# A minibinder against a putative phage abortive infection protein

The starting design is a 75-residue minibinder with an acidic N-terminal loop and three helices, set against a largely helical face of a putative phage abortive infection protein from Enterobacteriaceae.

Target: MNREQKLSHYYRFVYNLLKFIDGSNLSDVHKKKYVNILRAQLSDYELLMLFYNGQSPKGKKFIFYFEKYSLLDNLPVNKLIFKIHVVFCEKSAWGDNDEALRYFPQTD

Starting binder: MSSDDSDDDWFDREGDFLKKFEKILESSDSDEEKFLKLLDAIEEFLEKSDSPFKETLLAIVKALKKAVKKNIANQ

In silico complex, binder last:
Amino acid sequence: MNREQKLSHYYRFVYNLLKFIDGSNLSDVHKKKYVNILRAQLSDYELLMLFYNGQSPKGKKFIFYFEKYSLLDNLPVNKLIFKIHVVFCEKSAWGDNDEALRYFPQTD
Amino acid sequence: MSSDDSDDDWFDREGDFLKKFEKILESSDSDEEKFLKLLDAIEEFLEKSDSPFKETLLAIVKALKKAVKKNIANQ
Repeated sequence: MNREQKLSHYYRFVYNLLKFIDGSNLSDVHKKKYVNILRAQLSDYELLMLFYNGQSPKGKKFIFYFEKYSLLDNLPVNKLIFKIHVVFCEKSAWGDNDEALRYFPQTD
Repeated sequence: MSSDDSDDDWFDREGDFLKKFEKILESSDSDEEKFLKLLDAIEEFLEKSDSPFKETLLAIVKALKKAVKKNIANQ
């Protein structure tokens, strides 16, 4: 219970940072720069937590940002509960994550 | 609360934090200056926190502050 409340505060901080950056009048170049700095601070386990939090009613708003900013680019697919869970987000969420991209239709 | 997913906005349990946050957003500052002030407020809040995610959140905030300050200085 108390641990879940602290985890909820974590997700709210991360979400509101993304929301502010994305919703601002900053240029697209600067938005991408700041979001990439945020992403670079996240460990594999924190990215994994964000990914599965995105499957919940409260966390589903993260999916938009994953897809817009390719936030899952560095998430190791072998750490997912099931590798097929890659398809819970659009291809764009995975950026250049070759391991994840194998689960999406190829458009040579 | 606003109509745009405002239920997920910043913590409103902290009356002083909410007032500071509101003042920053309503100011005439540029979005980069608002961002820097918001990051300062979040940093102050986190430094008082005992969250197990404190180190990660502070690392995010400090890295963003450095980048924002550099961008403002280059304007």

Binder helices 2 and 3 cover a hydrophobic strip formed by the target's Y10, F13, L17, F20 and Y34. At one end, the loop between these helices lies by target K6; at the other, binder D31 and N71 hydrogen-bond to the rim. All structures and binding effects here are computed and await experimental confirmation. Each mutant is compared with its parent, the best design up to that point.

## I60H and A63F

The I60H/A63F mutant is predicted to be a much weaker binder than the parent. In helix 3, I60 packs against target L38 and Q41, and A63 against Q41. The mutant cannot be placed reliably on the target. A polar ring at 60 or extra bulk at 63 may disrupt the fit.

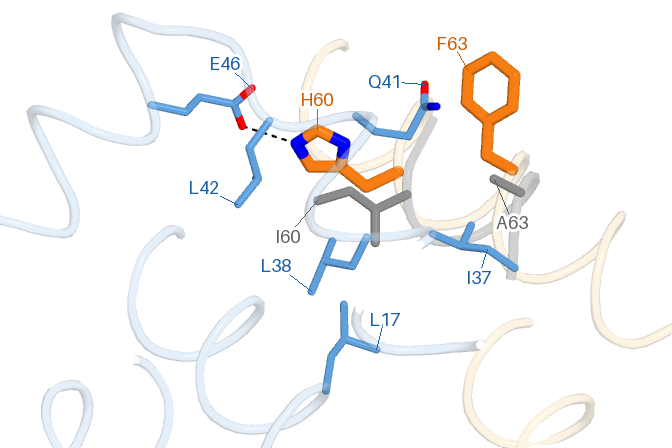
I60H and A63F near target L38 and Q41, with old side chains gray, new ones orange and target residues blue. Throughout, dashed lines are the polar contacts of just the one model drawn; a bond that most other predictions lack is treated as absent in the text.

## N71D

N71D greatly boosts predicted affinity. Near the end of helix 3, the asparagine hydrogen-bonds to target H30. The aspartate instead packs against H30 and Y34, hydrogen-bonds to Y34 and forms a salt bridge with target K33. The two side chains are almost the same shape, so charge is the likely source of the gain. This mutant becomes the parent.

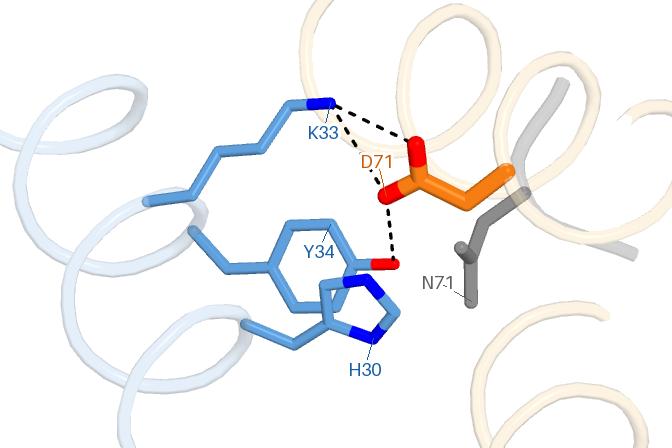
N71D with target H30, K33 and Y34.

## E32Y and F35M

E32Y with F35M, both in helix 2, is a predicted setback. Y32 keeps the glutamate's contact with target L26 and adds a hydrogen bond to H30. But where F35 lies against target F20, I21 and Y34, methionine reaches only L26. That lost hydrophobic packing may outweigh the new bond.

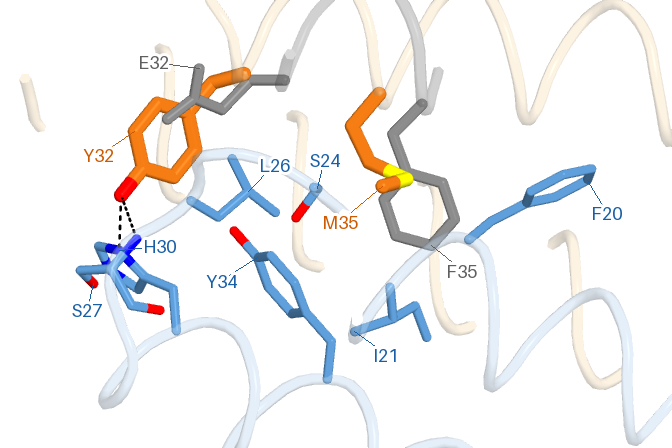
F35M and E32Y among target F20, I21, L26, H30 and Y34.

## D8L and D12Y

Here D8L and D12Y, in the N-terminal loop, sharply lower modelled binding. D8 contacts target Y15, bonds through the backbone to N16 and pairs with K61; leucine merely rests on N16. Y12 loses the aspartate's hydrogen bond to target H9 and finds no replacement. Binder L25 and T56 also lose contacts, so the cost may extend beyond the loop.

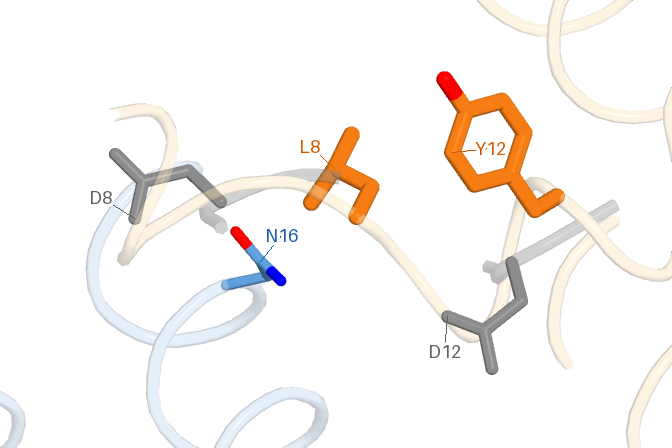
D8L and D12Y near target N16, with the old binder laid onto the new pose.

## D31M

The D31M mutant should bind far less avidly than the parent. In helix 2, D31 sits against target S24, N25 and L26 and hydrogen-bonds to the N25 backbone. Methionine keeps the packing and even reaches F20, but loses that bond. This edge apparently values a small polar group over added hydrophobic surface.

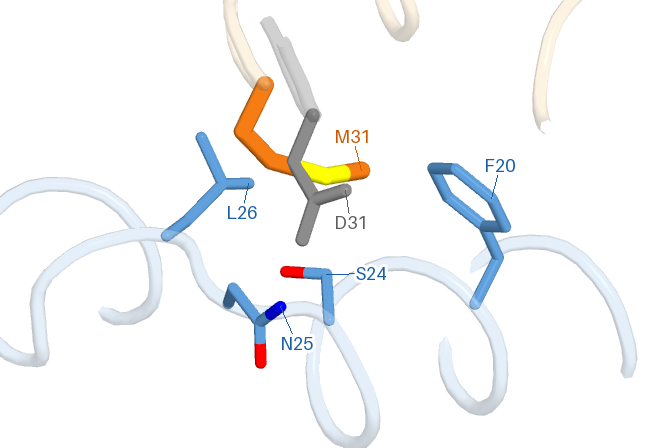
D31M with target F20, S24, N25 and L26.

## P52A

As a variant of the parent, P52A is expected to bind about equally well. The proline, in the loop before helix 3, touches target K6, while alanine makes no lasting contact. That contact seems to contribute little, and the parent keeps P52.

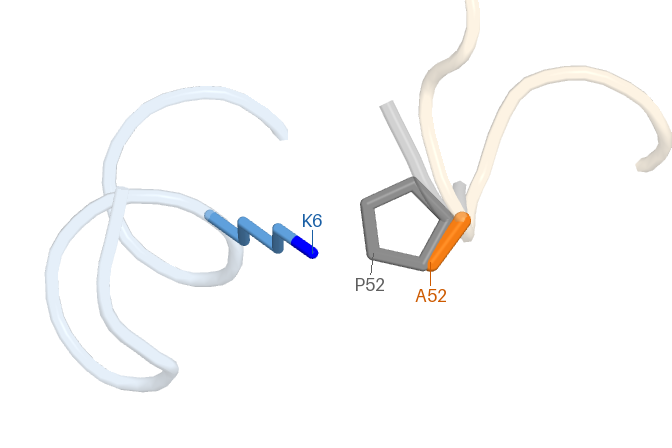
P52A beside target K6.

## D31Q, F53W and A63T

Together, D31Q, F53W and A63T severely compromise predicted affinity. No dependable pose emerges. The mutations lengthen the hydrogen-bonding residue at target N25, enlarge the loop ring lying on target K6, L7 and Y10, and put a branched side chain against Q41. Any of them could be responsible.

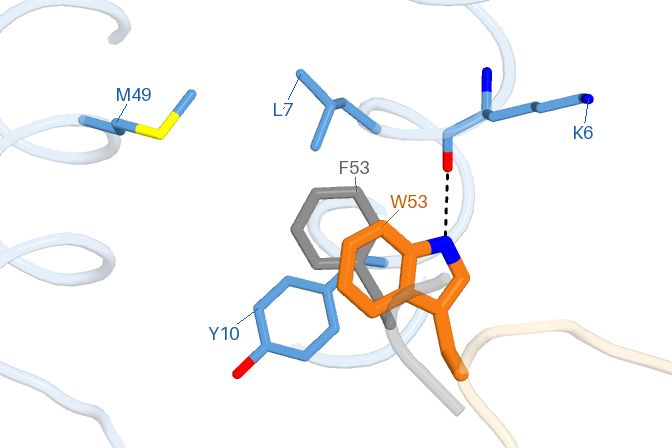
F53W with target K6, L7, Y10 and M49.

## D8E and W10L

D8E with W10L is a neutral change in the model. E8 loses the aspartate's contacts with target Y15, N16 and K61, and L10 loses the tryptophan's packing on F13, N16 and L17. These loop contacts therefore look dispensable, and losing those of D8 is unlikely to explain the D8L/D12Y result alone. Neither mutation is kept.

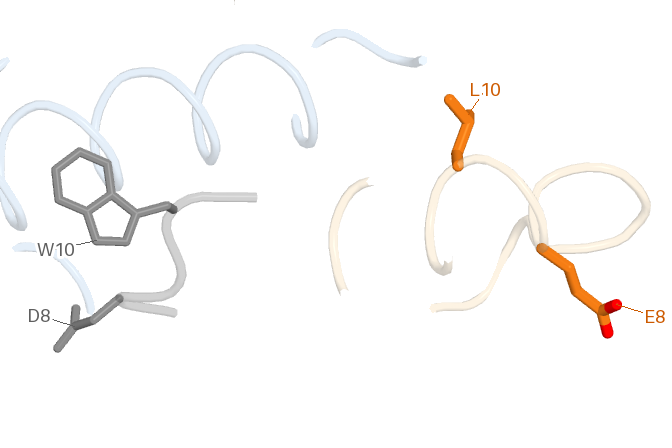
W10L and D8E, with the old binder laid onto the new pose and no target residue close enough to draw.

## T56D

Here T56D lowers predicted binding steeply. In helix 3, T56 packs against target E46 and hydrogen-bonds to it. Aspartate replaces the hydroxyl donor with a negative charge next to that glutamate, and repulsion is the likely penalty. Binder D31 also loses its bond to target N25.

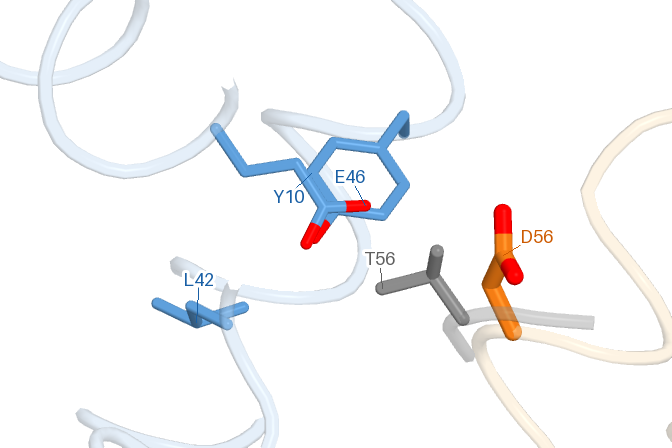
T56D with target Y10, L42 and E46.

## L25Q and A59V

The L25Q/A59V mutant should bind less avidly than the parent. L25, in helix 1, covers target F20, and the polar glutamine gives up that contact. Position 59, in helix 3, only grazes target Q41 as either alanine or valine. L25Q is the likelier culprit, though binder D31 and T56 lose their hydrogen bonds too.

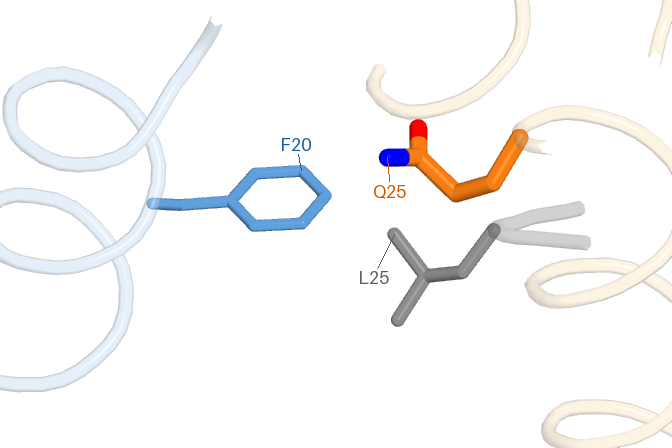
L25Q beside target F20.

## F21Y and S51V

Combining F21Y and S51V gives a stronger predicted binder. Neither original residue makes a steady contact with the target. Y21, in helix 1, just brushes target F20, while V51, in the loop after helix 2, packs against target H9 and Y10. Binder D50 also gains a salt bridge with K6. Valine against two rings is a plausible explanation, but it is not tested alone. Both mutations pass into the new parent.

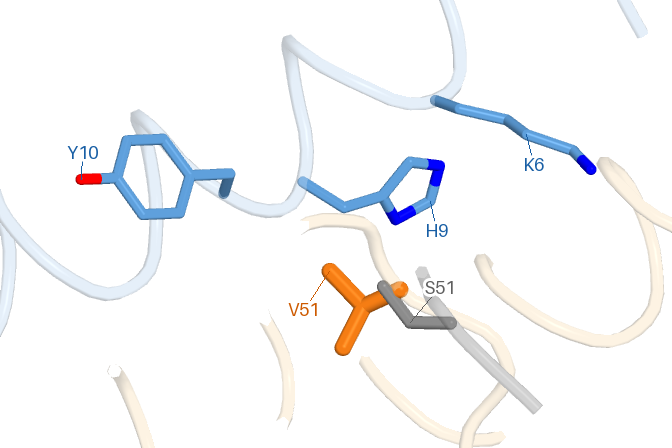
S51V with target K6, H9 and Y10.

## S3D and F53V

S3D with F53V badly compromises computed affinity. Position 3, near the N-terminus, stays clear of the target either way. F53 spans target Y10, Y45, E46 and M49, whereas valine reaches only Y10. The binder shifts and loses its links from D31 to target N25 and from D50 to K6. Valine is probably too small to anchor this loop.

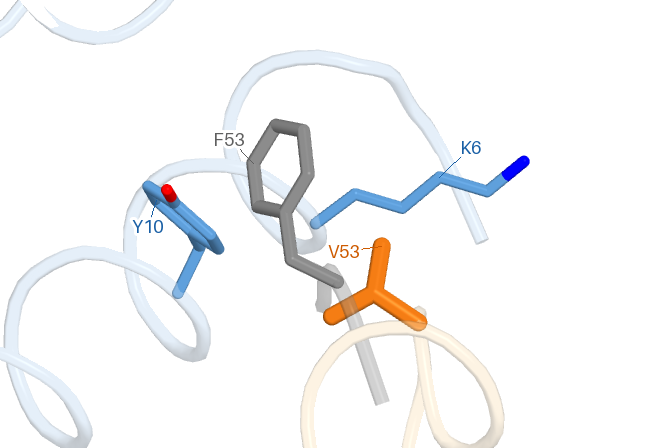
F53V near target K6 and Y10, with the old binder laid onto the new pose.

## E14D

E14D is predicted to be neutral. Shortening this N-terminal loop residue breaks its salt bridge with target R12, while binder W10 moves from target H9 toward N16 and L17. The bridge is either worth little or offset by the repacking. The parent retains E14.

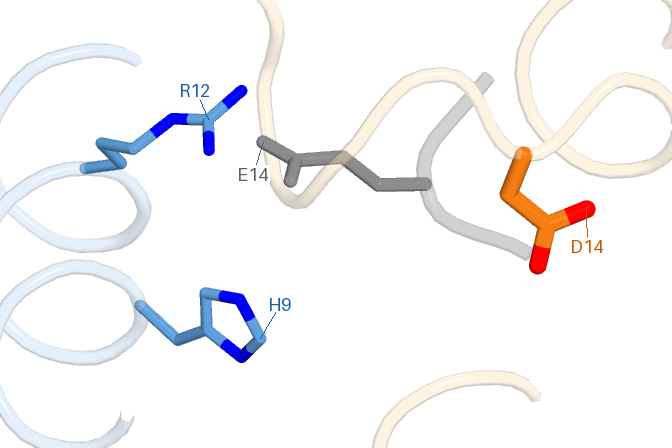
E14D with target H9 and R12.

## I60L and D71N

Here I60L and D71N, both in helix 3, lower expected binding by a wide margin. L60 keeps the isoleucine's contacts with target L38 and Q41 and adds L17. N71 hydrogen-bonds to target K33 and Y34 but loses the salt bridge and the packing on H30. Given the effect of N71D alone, the missing charge is the probable cause, leaving L60 hard to judge.

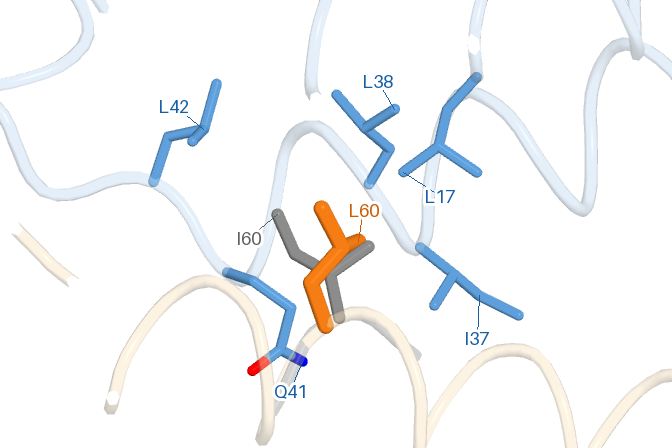
I60L with target L17, I37, L38 and Q41.

## S2Y, F35L and P52A

The S2Y/F35L/P52A mutant should bind more avidly than the parent. N-terminal position 2 makes no steady contact before or after. L35, unlike the earlier methionine, preserves the phenylalanine's packing on target F20, I21 and Y34. A52 keeps the contacts that proline has in this parent, with target K6 and L7, and adds a backbone-to-backbone hydrogen bond with K6, perhaps using the amide hydrogen that proline lacks. P52A alone was neutral in an earlier parent, so the credit cannot be assigned. All three are carried forward.

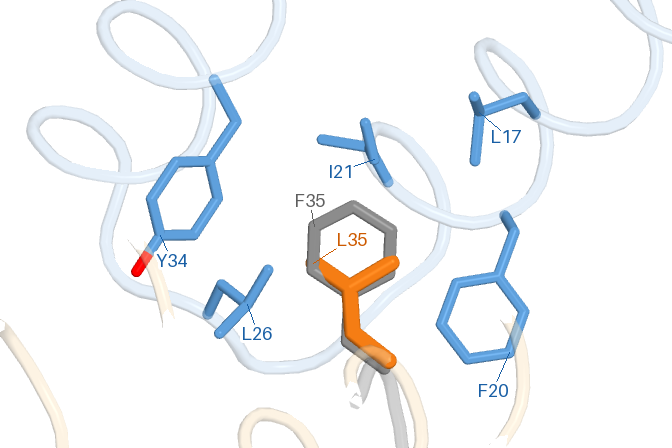
F35L with target L17, F20, I21, L26 and Y34.

## S3D, G15L and E32H

S3D, G15L and E32H together make a weaker predicted binder. Neither N-terminal position 3 nor position 15 in helix 1 engages the target, before or after. H32 keeps the contact with target L26, adds packing on H30 and Y34, and hydrogen-bonds to Y34, while binder W10 and F11 rearrange. The contacts do not clearly explain the loss.

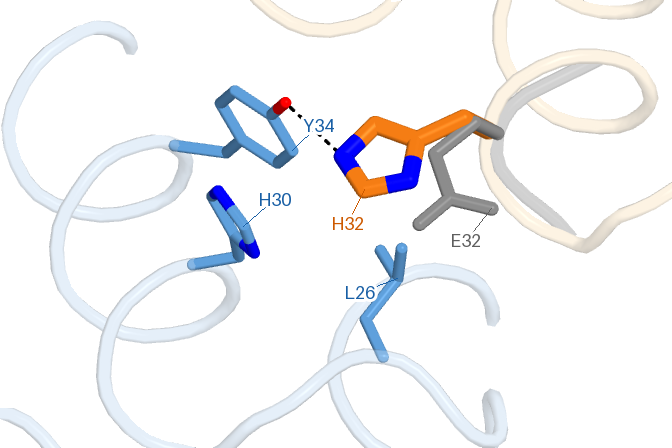
E32H with target L26, H30 and Y34.

## The resulting design

The best design carries S2Y, F21Y, F35L, S51V, P52A and N71D. It is predicted to bind far better than the start, with a confidently modelled interface.

Final binder: MYSDDSDDDWFDREGDFLKKYEKILESSDSDEEKLLKLLDAIEEFLEKSDVAFKETLLAIVKALKKAVKKDIANQ

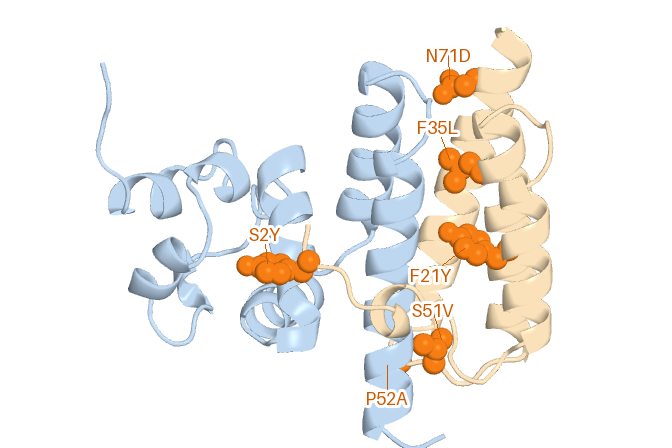
The final complex, with the target pale blue, the binder pale orange and side chains that differ from the start as orange spheres.

## What this target wants

The predictions favor a hydrophobic core with well-matched polar groups at its edges. Binder L25, L35 and L38 cover target F20; I42 and L57 cover F13; and I60 and L64 fill the surface toward target Q41 and Y34. In the loop, the favored arrangement has V51 on target H9 and Y10, and phenylalanine at 53 reaching from Y10 to M49.

The clearest polar preferences come from single mutations: aspartate at binder 71 for target K33 and Y34, aspartate at 31 for the N25 backbone, and an uncharged hydrogen-bond donor, threonine, at 56 for E46. Contacts from binder positions 8, 10 and 14 appear more negotiable.

The models argue against a negative charge beside target E46 and against methionine at binder 31. With less certainty, since these come in combinations, they disfavor a small residue at 53, a polar one at 25, methionine at 35, rings at 32, histidine at 60 and larger side chains at 63. An added contact seldom appears to repay the loss of a well-placed hydrogen bond or salt bridge at the rim.